User: The target is a four helix bundle protein from Candidatus Lokiarchaeota archaeon.

Target sequence: MAWGGSLNKNGTKYYRIIRSVEKTIRCLEDLKPIFEEEEQKTLEKTIQIIVDYIDSLTESAARKEDKE

Starting nanobody, numbered sequentially along the chain: QVQLVESGGGSVQAGGSLRLSCAASGSISSFGIVGWFRQAPGKEREGVAALIVGSGSTYYANSVKGRFTVSLDNAKNTVYLQMNSLKPEDTALYYCAAAKLKNIPPLDPELYAYWGQGTQVTVSA

Predicted structure:
């Protein structure tokens, strides 16, 4: 499990980044109704790209821990 | 925009069962992970159960393993928490929560950005 609850220097930084990203995504979702339908679609796609990328980075960090 | 609304709380005797429901106003499949949290008076909010939306993988606090089951009904856009063999120490305000990222510590309330208002569960001896 990538998130075994162990705290280390790199894990603490990554935790703060993940928390910040989740809050940023929530803010972007709250902005969606202000925009026209086409811009809302673009925002939805952008959010999904961010989600997929950050989840991928978390998985890559887990693989490095398994090697050590 | 997206709202989570819990229901199904109430009073029950020890040994009894309750099922909590969490209805989402938007699509629940837009989240990566959904979870149940609880807060008893004078205590910190704690994770109870979580489910990764895509894979269906589940996680439970040790105090509820074997007694509680989290599940998702995509068609009804609803997350459930089946609570069996209830104990007085399960008495708490229960919250439904969700996050867009799925690769997070699943029972850490700080990493969930979407929250319901809570439903009270009271278990009497």
């Amino acid at each position: 499990m990538a998130w075994g609850g162990s705290l280390n220097k790199n894990g603490t930084k990554y935790y703060r980044i993940i928390r910040s990203v989740e809050k940023t995504i929530r803010c972007l979702e709250d902005l969606k109704p202000i925009f026209e339908e086409e811009e809302q679609k673009t925002l939805e796609k952008t959010i999904q790209i961010i989600v997929d990328y950050i989840d991928s980075l978390t998985e890559s960090a887990a693989r490095k821990e398994d090697k050590e | 925009q997206v709202q989570l609304v819990e229901s199904g709380g109430g009073s029950v005797q020890a040994g009894g069962s309750l099922r909590l429901s969490c209805a989402a106003s938007g699509s629940i499949s837009s989240f990566g992970i959904v979870g149940w949290f609880r807060q008893a008076p004078g205590k910190e909010r704690e994770g109870v159960a979580a489910l990764i939306v895509g894979s269906g993988s589940t996680y439970y606090a040790n105090s509820v393993k074997g007694r509680f089951t989290v599940s998702l009904d995509n068609a009804k856009n609803t997350v459930y928490l089946q609570m069996n063999s209830l104990k007085p120490e399960d008495t708490a305000l229960y919250y439904c929560a969700a996050a867009k990222l799925k690769n997070i510590p699943p029972l850490d309330p700080e990493l969930y950005a979407y929250w319901g208002q809570g439903t009270q569960v009271t278990v009497s001896a």

Reply: All structures and binding effects discussed here are computed, and only experiments could confirm them.

User: What do L101V and I104L do together in the binder's CDR3?

Reply: They are predicted to weaken binding, so the starting design remains the parent sequence. Binder L101 originally sits against target I18, V21, V51 and I54, while binder I104 only grazes target W3 and I18. The mutant cannot be placed reliably on the target, and the pair does not reveal which substitution is responsible.

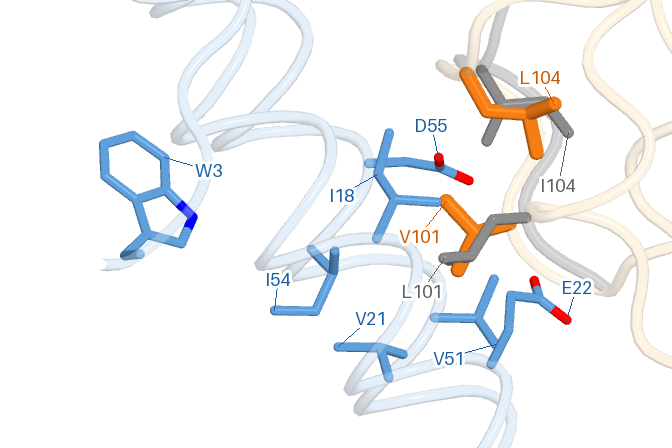
L101V and I104L, with old side chains gray, new ones orange and target residues blue, including W3, I18, V21, V51 and I54. Each close-up shows one of several predicted models, with close polar atoms joined by dashes; the description keeps to bonds found in a majority of the models.

User: How does E110D compare?

Reply: It scores level with the parent sequence and is not kept. Glutamate and aspartate both just brush target Y15 and R19, so shortening this side chain while preserving its charge probably disturbs little.

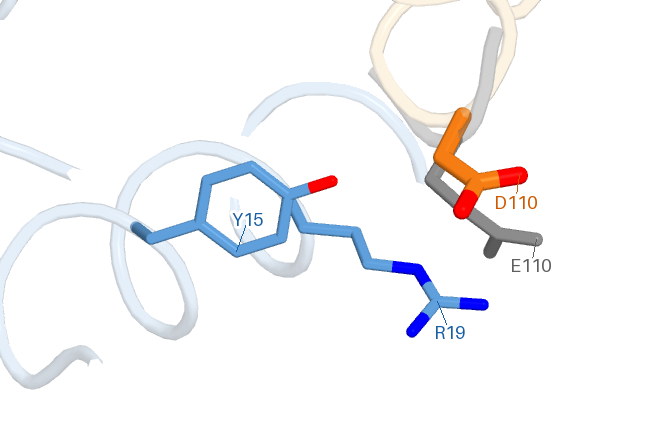
E110D beside target Y15 and R19.

User: What about L111F with Y114R?

Reply: Predicted binding is essentially unchanged, and neither carries forward. Binder F111 retains the leucine's contacts with target Y15 and R19 and adds I18. Binder R114 forms a salt bridge to target D30 but lies near the like charge of target R26. Binder D108 also loses its hold on target Y15, so gains and losses may cancel.

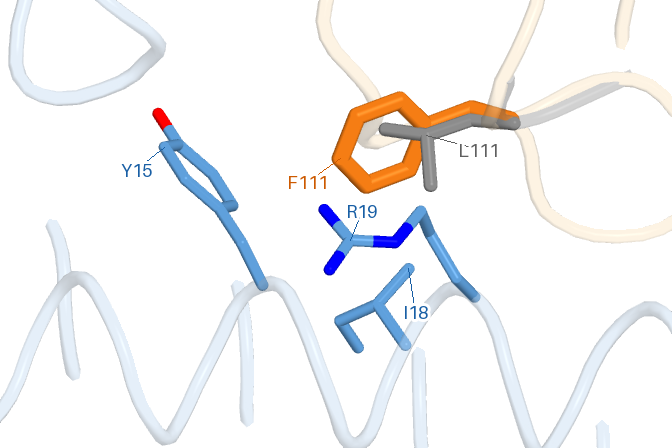
L111F with target Y15, I18 and R19.

User: And N103Y with A113D?

Reply: This mutant scores below the parent sequence. Binder Y103 gains a hydrogen bond to target E59, but gives up the asparagine's bond to the backbone of target D55 and its contact with T58. Binder D113 brings a negative charge close to target E22. Either the lost contacts or the repulsion could account for the drop.

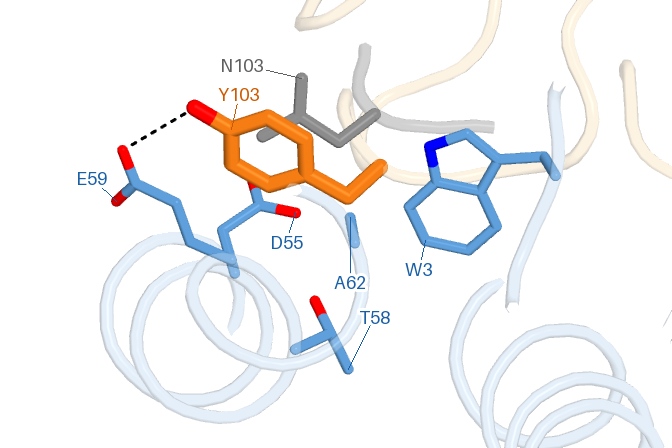
N103Y with target D55, T58, E59 and A62.

User: What happens with G54K and P105D?

Reply: The pair is expected to be neutral, and the parent sequence stays. Binder position 54, in CDR2, has no consistent contact with either residue in place. Binder P105 rests against target W3, whereas aspartate hardly reaches it, which suggests that this contact contributes little.

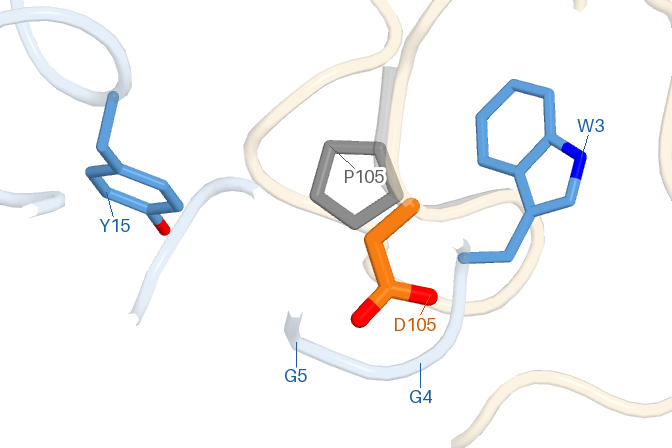
P105D near target W3, G4, G5 and Y15.

User: What does L101V do alone?

Reply: It is predicted to destabilize the complex. Valine preserves the backbone hydrogen bond to target E22 and still meets I18 and I54, but no longer reaches V21 or V51. Binder D108 also loses its contacts with target Y15. Leucine's extra carbon seems necessary to span this hydrophobic patch.

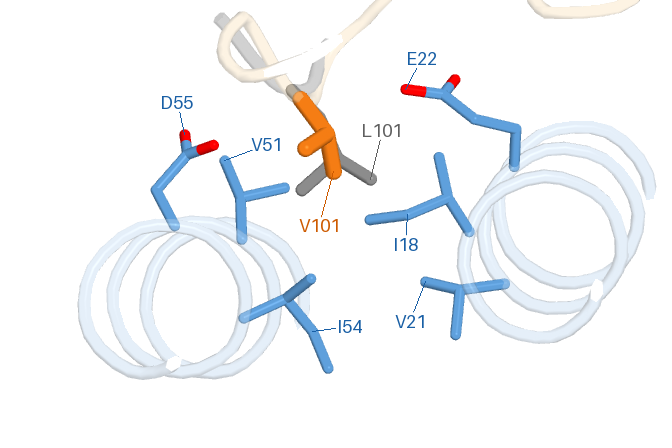
L101V among target I18, V21, E22, V51 and I54.

User: How do A99Y and L111G fare?

Reply: They are expected to hurt badly. In the parent sequence, binder A99 touches target E22, and binder L111 lies against target Y15 and R19. Tyrosine might crowd the first site, and glycine removes the side chain from the second, but the mutant has no dependable pose to test either idea.

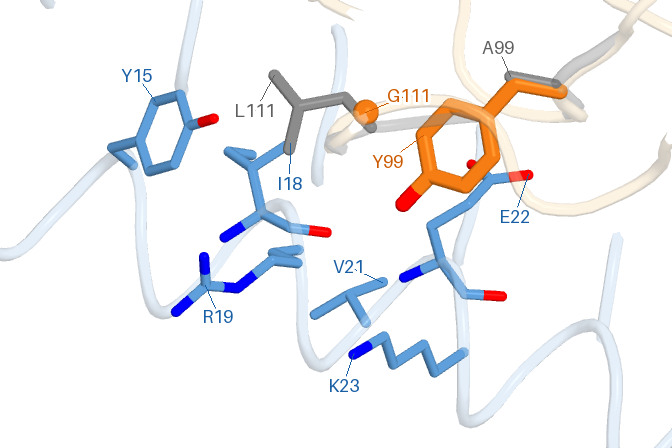
L111G and A99Y laid onto the parent sequence's pose, with target Y15, I18, R19 and E22.

User: What about L101A?

Reply: It scores below the parent sequence, and its position on the target is uncertain. A methyl group presumably cannot cover the nonpolar surface that leucine does, in line with the valine result.

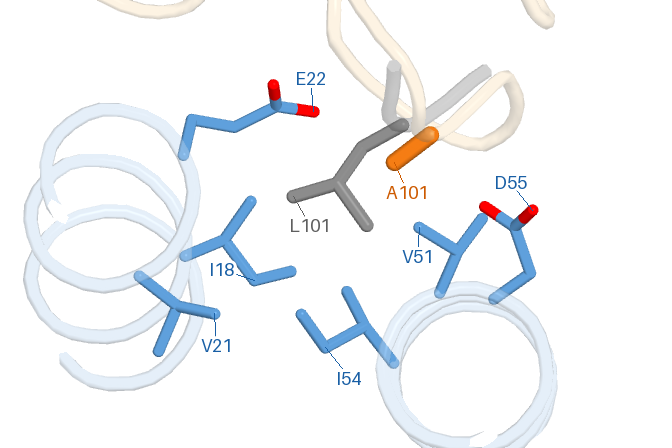
L101A with target I18, V21, V51 and I54.

User: And L101Y combined with A113E?

Reply: This mutant is predicted to weaken binding greatly. No trustworthy arrangement emerges, so explanations are tentative. Tyrosine may be too bulky or polar for the leucine's site, while binder E113 may repel target E22.

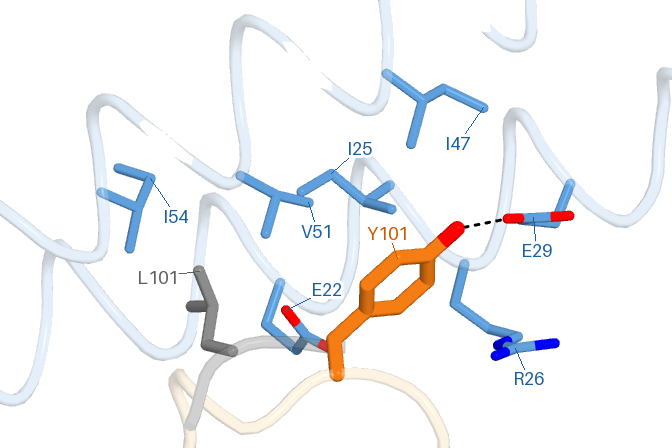
L101Y with target E22, I25, I47, V51 and I54.

User: What does Y114K do?

Reply: It is expected to hurt. Binder Y114 lies against target R26, whereas lysine finds no lasting partner. The backbone hydrogen bonds from binder K100 and L101 to target E22 disappear too, so the ring may help keep the loop seated.

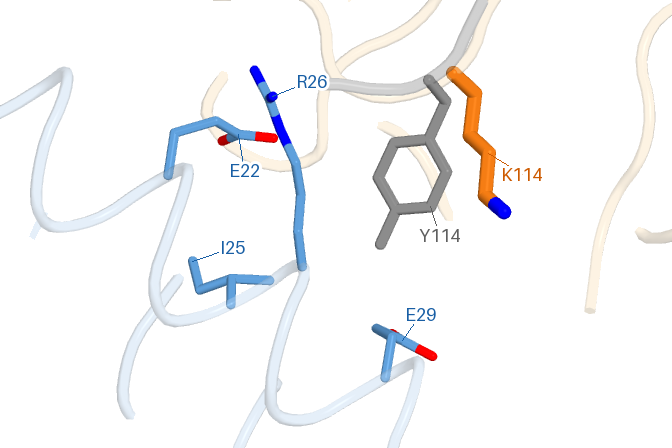
Y114K near target E22, I25, R26 and E29.

User: How about A99R with A113S?

Reply: The pair is predicted to strengthen binding, and this mutant becomes the parent sequence. Binder R99 touches target E22 as alanine did, now with a complementary charge. Binder S113 adds a hydrogen bond to that glutamate and preserves the backbone bond to target R26. Nearby, binder K100 gains contact with target V51, and binder L101 with target I25. Both substitutions plausibly suit the acidic site, but their shares are not separated.

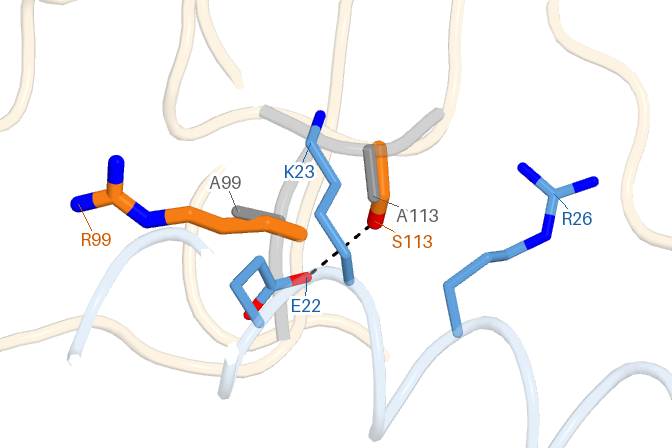
A113S and A99R with target E22, K23 and R26.

User: What does P105D do by itself on this background?

Reply: It scores about the same and is not retained. Proline here contacts target W3 and L7, while aspartate only skims L7 and Y15. The binder shifts, gaining a hydrogen bond from its Y114 to target E29 and losing one from its N103 backbone to target D55. Again, the proline's contacts look dispensable.

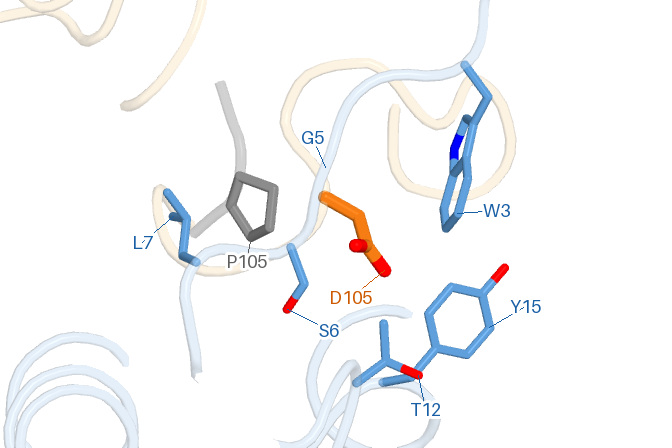
P105D with target W3, L7, T12 and Y15.

User: And P105Y?

Reply: It is predicted to stabilize the complex and joins the parent sequence. The tyrosine lies against target Y15 and E65 in place of W3 and L7. The pose changes as well, bringing binder L101 against target I18 and V21. A broad ring meeting the helices may seat the loop better than proline does.

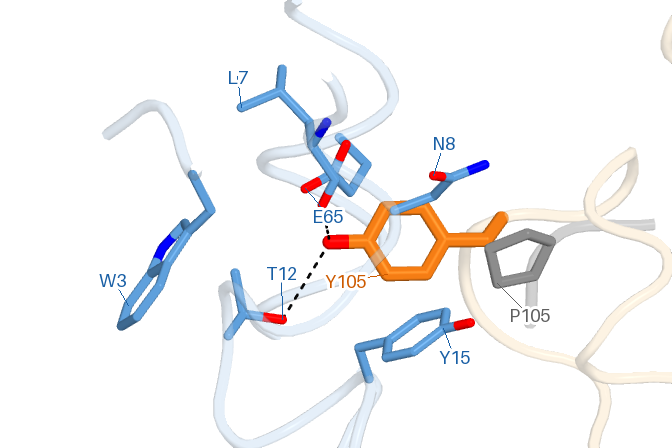
P105Y with target W3, L7, Y15 and E65.

User: What is the effect of R99S?

Reply: The mutant scores far below the parent sequence. Serine makes a hydrogen bond to target E22, yet the binder moves: its K100 loses the backbone bond to E22, and its L101 leaves target I18 and V21. The long, positive arginine appears to support the loop's placement in a way that one new hydrogen bond cannot replace.

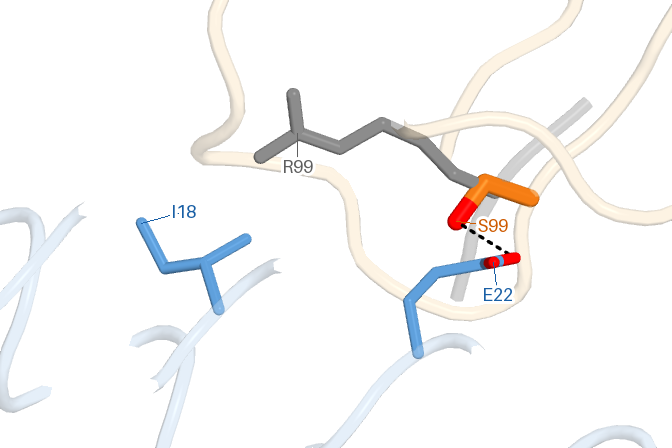
R99S beside target I18 and E22.

User: What about Y105D together with S113P?

Reply: They are predicted to destabilize the complex severely. Binder D105 still touches target Y15 but loses E65, and binder N103 loses a hydrogen bond to target T58 and contact with A62. Binder P113 maintains the backbone bond to target R26. Swapping a ring for an acid near target E65 may be costly, though proline's rigidity could also contribute.

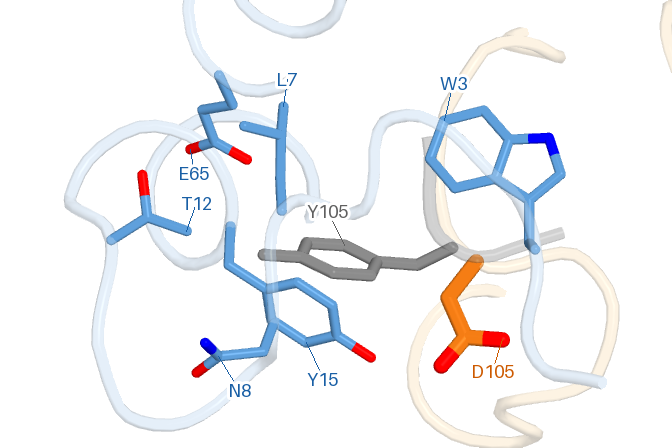
Y105D with target L7, T12, Y15 and E65.

User: How do K100T and S113L compare?

Reply: Together they are expected to hurt. Binder T100 keeps the backbone bond to target E22 and adds contact with V51, but forfeits lysine's salt bridge to E29. The hydrogen bond from binder Y114 to target E29 goes too. Binder L113 gains contact with target E22 and K23, but the extra packing apparently does not make up for the lost polar interactions.

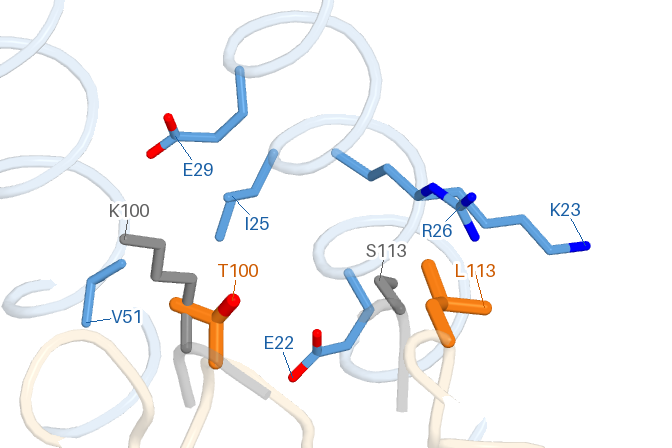
K100T and S113L with target E22, K23, R26, E29 and V51.

User: What does Y105F do?

Reply: It leaves predicted binding about where it is, so tyrosine stays. Phenylalanine holds on to target Y15 and touches G11 in place of E65. That points to the aromatic ring as the useful feature, with little owed to the hydroxyl.

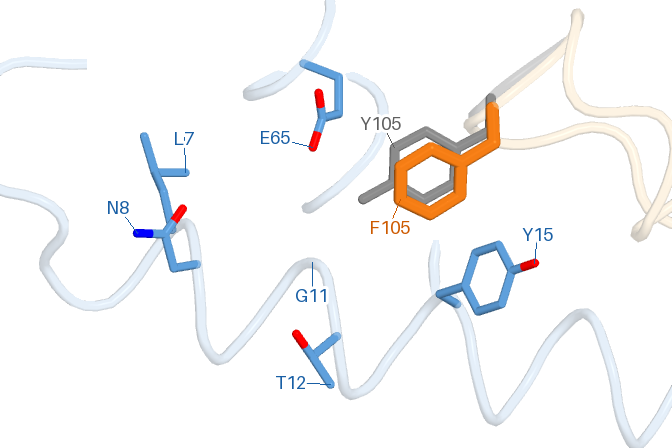
Y105F with target G11, Y15 and E65.

User: And Y59K with I104L?

Reply: These are expected to help, and both carry forward. In CDR2, binder Y59 scarcely reaches target D66, whereas lysine forms a salt bridge with it. Binder L104 retains isoleucine's contacts with target Y14, I18, A61, A62 and E65 and adds T58. Binder R99 also makes a salt bridge to target E22, and binder Y105 reaches target I18. Charge pairing, a closer fit or both could explain the gain.

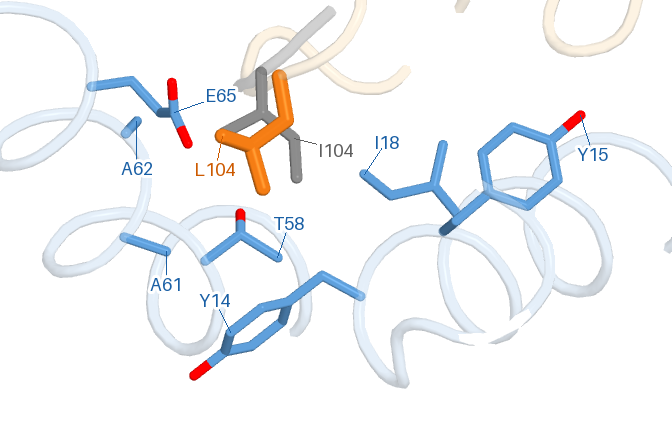
I104L among target Y14, I18, T58, A61, A62 and E65.

User: Which design is best overall?

Reply: The one carrying Y59K, A99R, I104L, P105Y and A113S. It scores far above the starting nanobody, and its interface is modelled with confidence.

Final sequence: QVQLVESGGGSVQAGGSLRLSCAASGSISSFGIVGWFRQAPGKEREGVAALIVGSGSTKYANSVKGRFTVSLDNAKNTVYLQMNSLKPEDTALYYCAARKLKNLYPLDPELYSYWGQGTQVTVSA

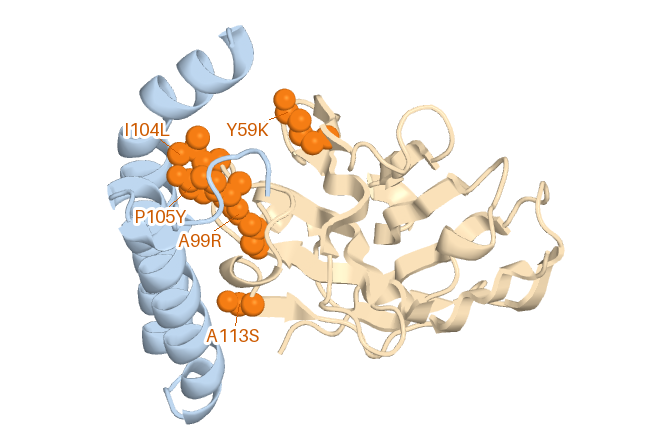
The whole final complex, with the target pale blue, the binder pale orange and side chains that differ from the start as orange spheres.

User: What does this target want from a binder?

Reply: The predictions favor a CDR3 that lays hydrophobic side chains across the helices. Binder L101 covers target I18, V21, V51 and I54, while binder L104 fits against target Y14, I18 and the stretch from T58 to E65. An aromatic ring at binder position 105 and leucine at 111 both meet target Y15 and I18.

Around that core, they favor positive binder residues facing target acids: K59 with D66, R99 with E22, and K100 with E29. Of these, only position 99 is tested alone. The binder backbone at 100 to 102 hydrogen bonds to target E22 and D55, and binder N103 bonds to target D55, T58 and E59. A small serine at binder 113 and tyrosine at 114 sit against target R26.

The clearest things to avoid in the binder are shrinking L101, replacing R99 with serine and putting lysine at 114. Tyrosine at 99, 101 or 103, threonine at 100, glycine at 111, trading the ring at 105 for aspartate, and an acid, proline or leucine at 113 also look unfavorable, although that evidence comes only from paired substitutions.